Interviewer: The target is a sensor histidine kinase from Actinomycetaceae, possibly a single domain of it. What chemical problem does the site pose?

Designer: It mixes greasy strand residues with polar and charged groups, so a binder must cover hydrocarbon without depriving polar atoms of partners. All structures and binding outcomes here are computer predictions, with binding judged by a model's score for the interface.

Interviewer: Here is the target: MSPQPVTHDIDSLVSRVKESGYNIAFIQLGSIHSLPAGIGNVLYRICQESVTNAMKHGGPQISIVIKLEWHETEVTLSVIDNGRGASVPNDGKGNGIIGMTERAALFGGTLDAGARPGGGFIVRATIPYDRKP

And the starting binder: MEIKINIYVDGTPLVLNREGFKDFTVVINGDTVKFKKKGNGKAITLSVSFLALLLEFLQDDEDDPDVRAFIKKMRKAADEARKKK

In silico complex, binder last:
Amino acid sequence: MSPQPVTHDIDSLVSRVKESGYNIAFIQLGSIHSLPAGIGNVLYRICQESVTNAMKHGGPQISIVIKLEWHETEVTLSVIDNGRGASVPNDGKGNGIIGMTERAALFGGTLDAGARPGGGFIVRATIPYDRKP
Amino acid sequence: MEIKINIYVDGTPLVLNREGFKDFTVVINGDTVKFKKKGNGKAITLSVSFLALLLEFLQDDEDDPDVRAFIKKMRKAADEARKKK
């Protein structure tokens, strides 16, 4: 039973964002499997903040796509929008990206964020993990 | 090897796996694209711009023949919608 709680949490987030009038989709690729403790929560918080930033800074009527890629020893979350790709907040106003990067780094992960070529913004986080037999 | 794509555009998610890629029809209506499962299935409506965003994310999996066929069909639909304007 018990699928990954992060999948369920992202489904709930997507429903709420859609009810607020945004187009949003959630794509999963690969074989969904258990994650070590804490990694699911980190992914969800990065996803939630990335979607919130897209809604705040992407402009009206944007579309948002969330992708989870499930690999043997890592998982990658990507959040993109087709909005303005507005500037990455600087110093004190960039706390969201700094915080998301620090969350990913707690588990040895990385996070990249920036404007997309052709428009919009992307956040991509990869979190590695050891699969214990 | 496993491919599972869940698209949450309306209240009910549209799930695409290998078999699902073969059972959809596509109808272009201005700047939107309607996906309808063959038979009496659910339909969802995507804007062409949203479809383009989804296809951008799927390009890295084009070496799967079922994903490739889906992408080709959807790109053709998006291109045709643009040309009508």
């Amino acid at each position: 039973m018990s699928p990954q709680p992060v999948t369920h949490d992202i489904d709930s987030l997507v429903s709420r964002v859609k009810e607020s009038g945004y187009n949003i989709a959630f794509i999963q690729l690969g074989s969904i499997h258990s994650l070590p403790a804490g990694i699911g929560n980190v992914l969800y918080r990065i996803c939630q903040e990335s979607v919130t930033n897209a809604m705040k800074h992407g402009g009206p009527q944007i579309s948002i796509v969330i992708k989870l890629e499930w690999h043997e020893t890592e998982v990658t979350l990507s959040v993109i929008d087709n909005g303005r790709g507005a500037s990455v907040p600087n110093d004190g106003k960039g706390n969201g990206i700094i915080g998301m990067t620090e969350r990913a780094a707690l588990f040895g992960g990385t996070l990249d964020a920036g404007a997309r070529p052709g428009g919009g913004f992307i956040v991509r986080a990869t979190i590695p993990y050891d699969r214990k037999p | 090897m496993e491919i599972k794509i869940n698209i949450y555009v309306d209240g009910t998610p549209l799930v695409l796996n290998r078999e699902g890629f073969k059972d959809f029809t596509v109808v272009i209506n201005g700047d939107t694209v309607k996906f309808k499962k063959k038979g009496n299935g659910k339909a969802i409506t995507l804007s062409v711009s949203f479809l383009a965003l989804l296809l951008e994310f799927l390009q890295d999996d084009e070496d799967d023949p079922d994903v490739r066929a889906f992408i080709k069909k959807m790109r053709k639909a998006a291109d045709e919608a643009r040309k009508k304007k």

What does the first round, N6R+Y8V, do?

Designer: Computed binding goes up, and both replacements stay. The start has no reliable docking arrangement. Now the binder's first strand pairs with the target, R6 making backbone hydrogen bonds with target Q28 and V8 with F26. R6 also forms a salt bridge with target D11. Valine's preference for strands may help, but the credit is shared.

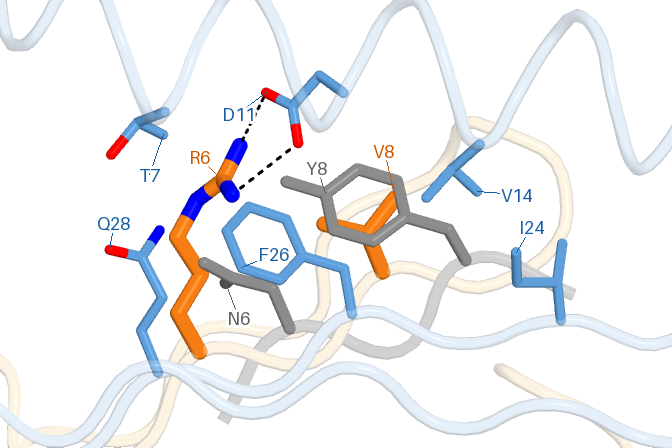
N6R+Y8V near target D11, F26 and Q28, with old side chains gray, new ones orange and target residues blue. Each close-up shows one of several predicted models, with close polar atoms joined by dashes; only those that persist from model to model count as bonds in the text.

Interviewer: What about F50Y+L53Q, in the binder's helix?

Designer: The modelled interaction gets far weaker, so both are dropped. F50 covers target N23, I24, A25, S63 and V65, while L53 rests against S63, V65, I80 and N82. The variant cannot be placed reliably. Adding polarity to this partly greasy patch may be costly, though neither replacement is isolated.

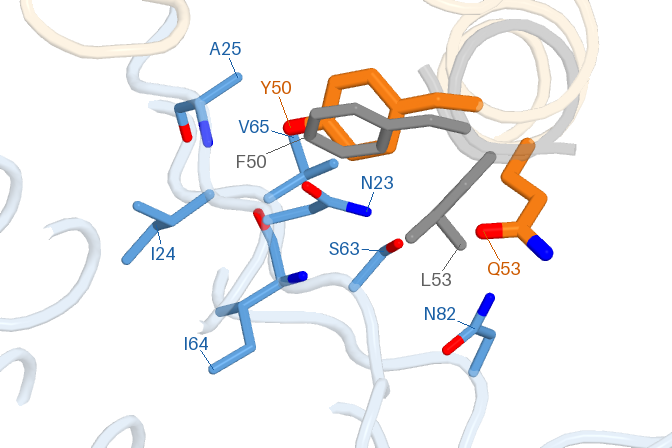
F50Y+L53Q laid onto the earlier pose, near target A25, S63 and V65.

Interviewer: And T12K+F57M+D61H?

Designer: It is superior by the score and becomes the best design so far. Binder D61 has a salt bridge to target K67 but lies near the negative E69. H61 hydrogen-bonds to K67 and touches L29 and E69, plausibly relieving repulsion. M57 keeps the phenylalanine's contacts with target V65, K67, S78 and I80. Position 12 makes no lasting contact either way.

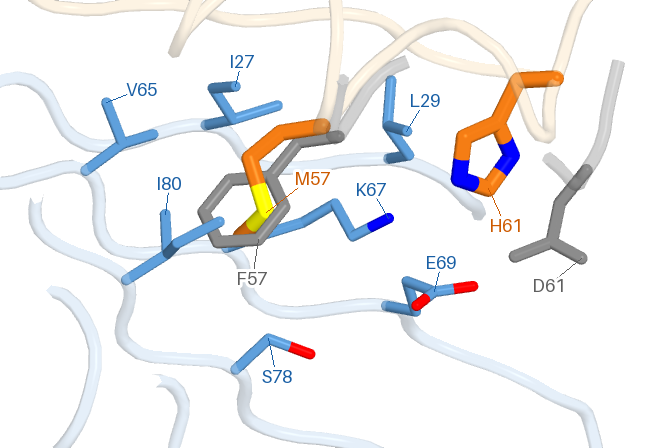
F57M+D61H near target L29, K67, E69 and I80.

Interviewer: How does E2N+L53Q compare?

Designer: It is expected to be a weaker binder and is set aside. N2 preserves the backbone bond to target G30. Q53 hydrogen-bonds to target S63 but loses leucine's contacts with I64, D81 and N82, so the new bonding may not repay the lost packing.

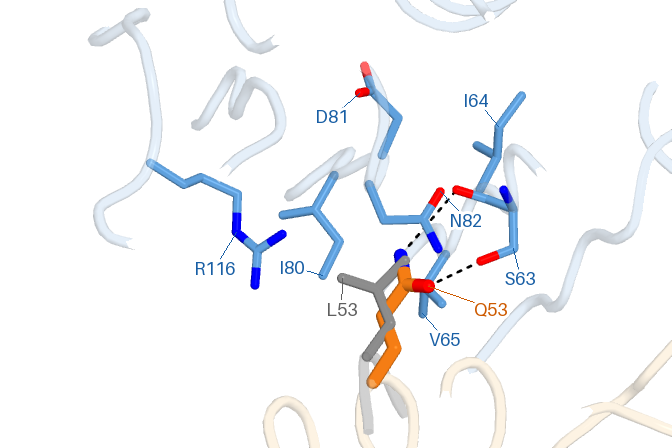
L53Q near target S63, V65, I80 and N82.

Interviewer: What happens with V9A+P13E?

Designer: The modelled interaction gets stronger, and both carry forward. Where proline has no consistent partner, E13 on the binder's second strand forms a salt bridge with target K18. A9 only grazes target N23, which valine lies against. Binder M1, R6 and V8 also gain contact with target G30, V14 and I24, respectively. The charge pair is a plausible cause, though not a proven one.

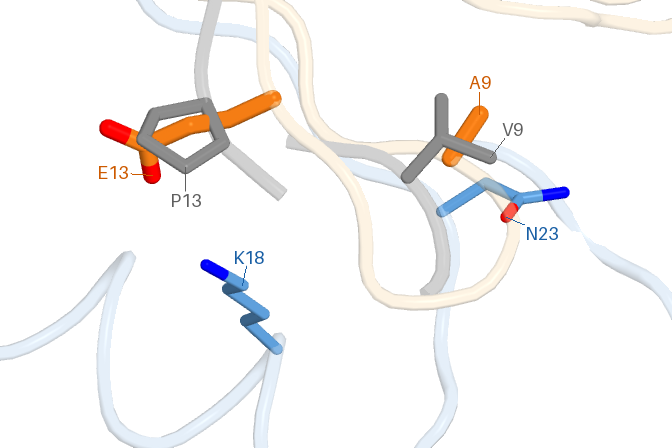
V9A+P13E near target K18 and N23.

Interviewer: And T32N+F50Y?

Designer: Computed binding is about level, so neither is kept. Binder position 32 stays out of the interface. Y50 still covers target N23, A25 and S63, and exchanges packing against I24 for a hydrogen bond to its backbone, apparently an even trade.

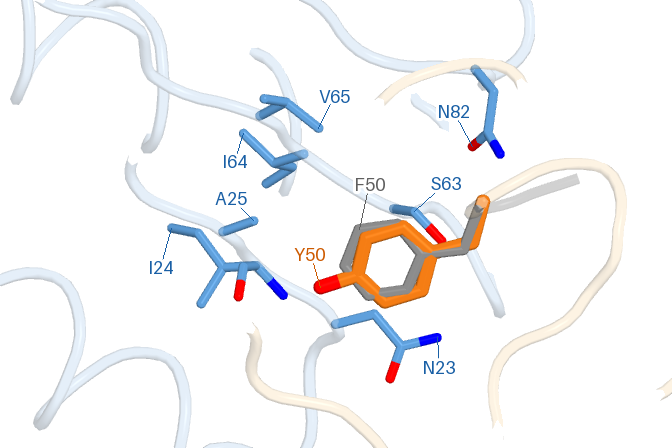
F50Y near target N23, I24, A25 and S63.

Interviewer: What comes of K4R+E19G?

Designer: This is expected to be a stronger binder, making it the best design so far. K4 offers only backbone bonding, with target Q28. R4 retains that and adds a salt bridge to target D11, perhaps because arginine reaches farther and can bond in more directions. Binder position 19 has no regular target partner, although an indirect effect remains possible.

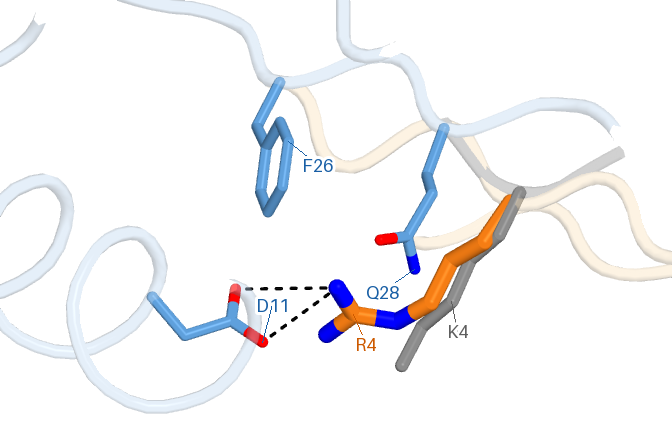
K4R near target D11, F26 and Q28.

Interviewer: How about E2Y+E13Q?

Designer: By the score it is a tie, and nothing is adopted. Y2 keeps the contacts with target G30 and I32 and adds Q28. Q13 gives up the salt bridge to target K18, while the backbone of binder G11 gains a hydrogen bond to that lysine. The gains may offset the loss.

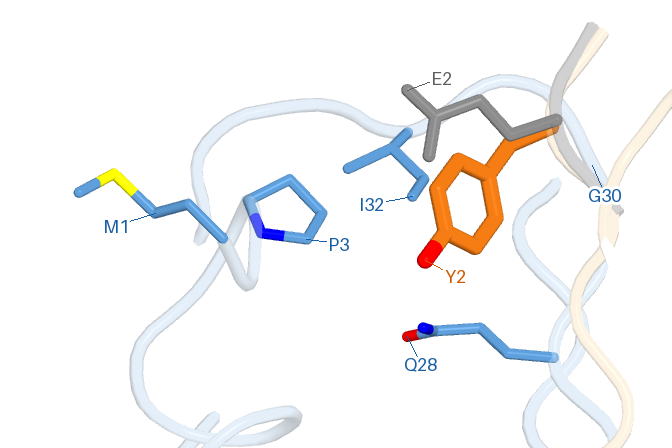
E2Y near target Q28, G30 and I32.

Interviewer: And S49G+L53Q?

Designer: The modelled interaction is essentially unchanged, so the best design so far stands. G49 loses serine's hydrogen bond to target N82. Q53 bonds to both N82 and S63 while still lying against V65 and I80. Glutamine can evidently fit here, possibly by taking over serine's partner.

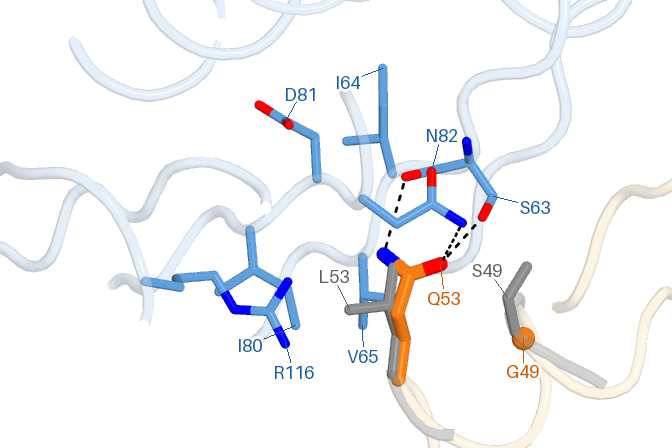
S49G+L53Q near target S63, V65 and N82.

Interviewer: What does I3V+L53Q give?

Designer: Computed binding goes down sharply, and the pair is discarded. The shorter V3 leaves target L29, and Q53 retains only N82 from leucine's patch. The binder shifts, with R4 pairing to target G30 and losing its salt bridge to D11. Trimming a strand contact while making a helix contact polar may let the strand slip.

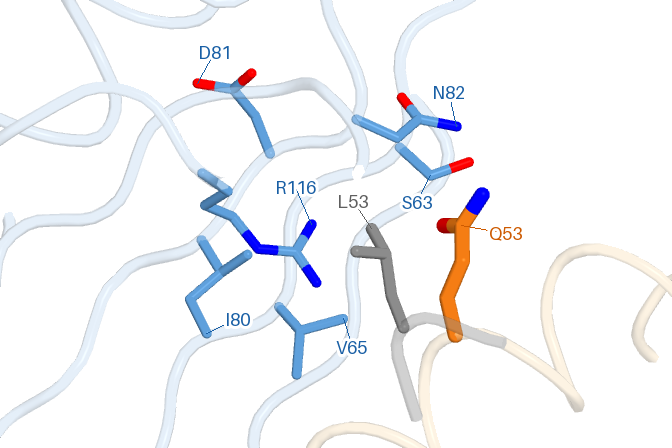
L53Q near target V65, I80 and N82.

Interviewer: What about E2N+F50Y?

Designer: It is expected to bind about equally well and is not retained. N2 loses contact with target I32 but holds the G30 backbone bond, which needs no particular side chain. Y50 again bonds to the backbone of target I24, giving up packing against I24 and V65.

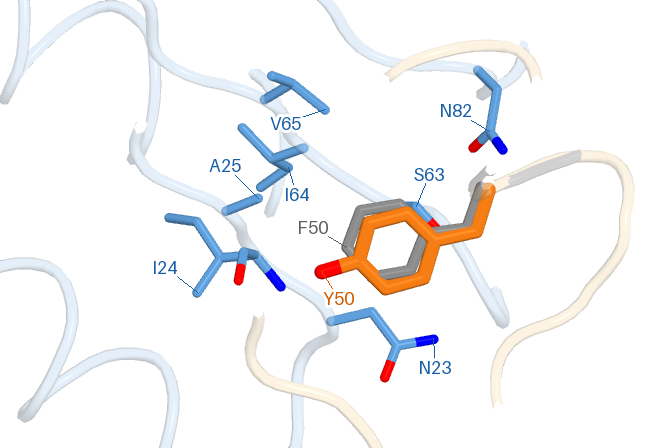
F50Y near target N23, I24 and V65.

Interviewer: And D10G+F50Y+L53Q?

Designer: Computed binding holds steady, and none carries forward. G10 keeps the loop's backbone bond to target N23. Y50 bonds to the backbone of target I24, and Q53 to S63 and N82, so both polar groups find partners. The same helix pair accompanies a large drop in round two. Perhaps the replacements adopted since then steady the interface, or G10 helps; the contacts don't settle it.

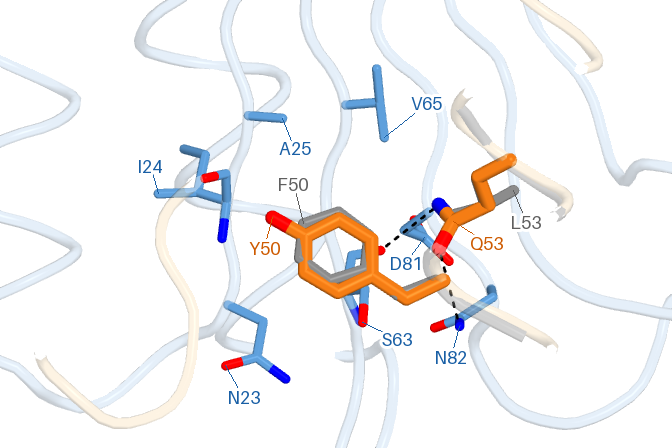
F50Y+L53Q near target I24, S63 and N82.

Interviewer: How does E2N+I28P fare?

Designer: It is neither superior nor inferior by the score, so it is left behind. N2 again keeps target G30 and loses I32. Binder position 28, in the third strand, is away from the interface. The helix contacts rearrange: S49 loses target N82, F50 and L54 lose V65, and L53 and L54 gain I64 and I27, respectively.

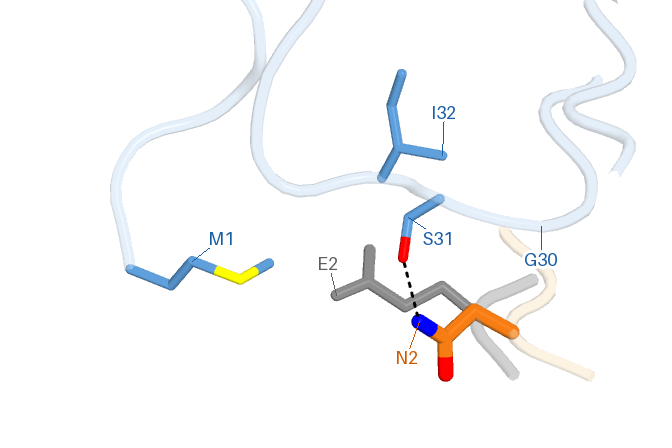
E2N near target G30, S31 and I32.

Interviewer: And R4L+L58Q?

Designer: This is expected to be a much weaker binder, and both are rejected. Leucine cannot form the salt bridge to target D11, and position 4 moves from Q28 to G30 and S31 as the binder shifts. Q58 abandons leucine's contact with target I27 and hydrogen-bonds to K67, while binder I5 also loses I27. Either the lost charge or the lost hydrophobic contact could be responsible.

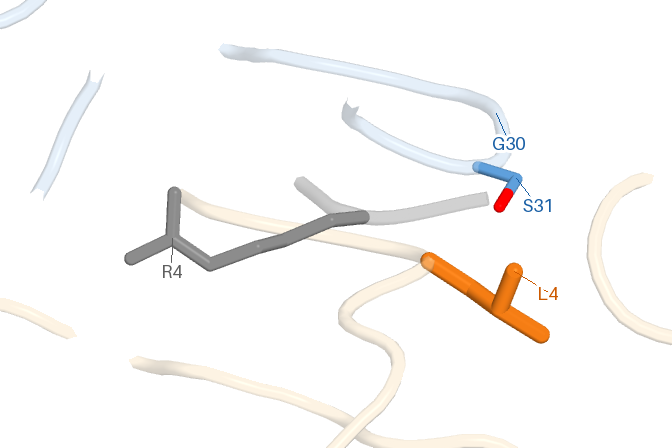
R4L near target G30 and S31, with the old binder laid onto the new pose.

Interviewer: What happens with M1H+E2K+L53T?

Designer: The modelled interaction gets far weaker, so the best design so far remains. The binder's first two residues leave target G30 for S31, and E2's contact with I32 disappears. The small T53 reaches only target V65 and I80. The strand slides as in round ten, again breaking the bridge from R4 to target D11. The cause could lie at the chain's tip, in the helix, or both.

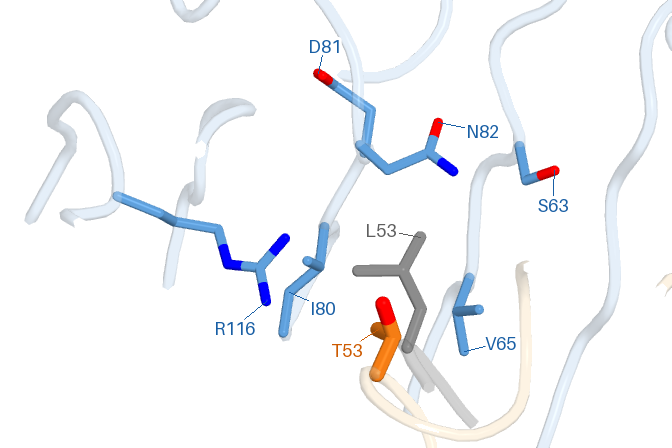
L53T near target S63, V65, I80 and N82.

Interviewer: And E2N+I3V+F50Y?

Designer: Computed binding hardly moves, and these are not kept. N2 holds target G30, and Y50 makes its usual bond to the I24 backbone. With L53 present, V3 stays against target L29. That suggests the drop in round ten depends on the combination, since each of its replacements is tolerated in other company.

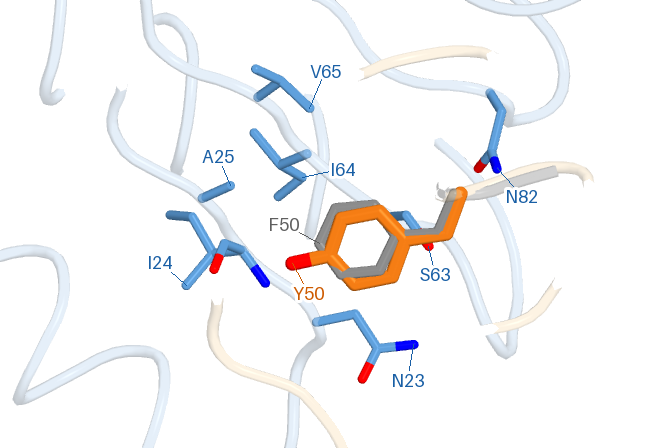
F50Y near target N23, I24, A25 and S63.

Interviewer: Which design is best overall?

Designer: The one from round seven, carrying K4R+N6R+Y8V+V9A+T12K+P13E+E19G+F57M+D61H. It is expected to be a far stronger binder than the start, with a confidently modelled interface.

Its sequence is: MEIRIRIVADGKELVLNRGGFKDFTVVINGDTVKFKKKGNGKAITLSVSFLALLLEMLQDHEDDPDVRAFIKKMRKAADEARKKK

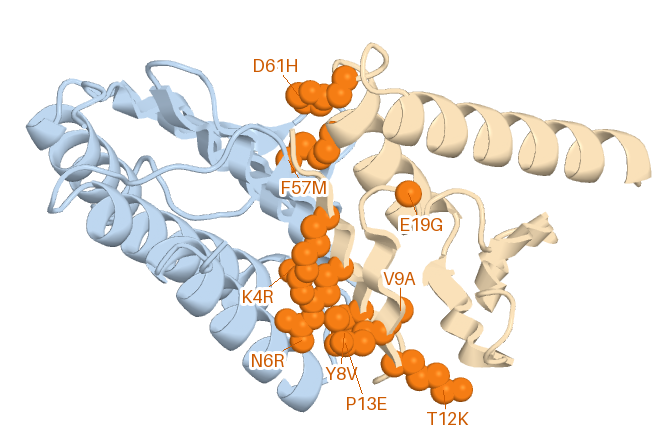
The whole final complex, with the target pale blue, the binder pale orange and side chains that differ from the start as orange spheres.

Interviewer: So what does this target want from a binder?

Designer: The predictions favor a strand paired along its backbone, with binder positions 2, 4, 6 and 8 meeting target G30, Q28, F26 and I24. Arginines at 4 and 6 suit target D11, while hydrophobic residues at 3, 5 and 8 cover L29, I27 and I24. Binder E13 and E56 complement target K18 and R116, though the first pairing appears replaceable and the second is never varied.

On the helix, they favor an aromatic at 50, leucines at 53, 54 and 58, and methionine at 57, covering the patch around target A25, I27, V65 and I80. In the following loop, histidine at 61 suits target K67 and E69.

Glutamine at 53 is a risk, at best breaking even when it finds hydrogen-bond partners. The predictions also argue against an acid beside target E69, and against combinations that strip hydrophobic contacts and let the strand slide, pulling R4 away from target D11.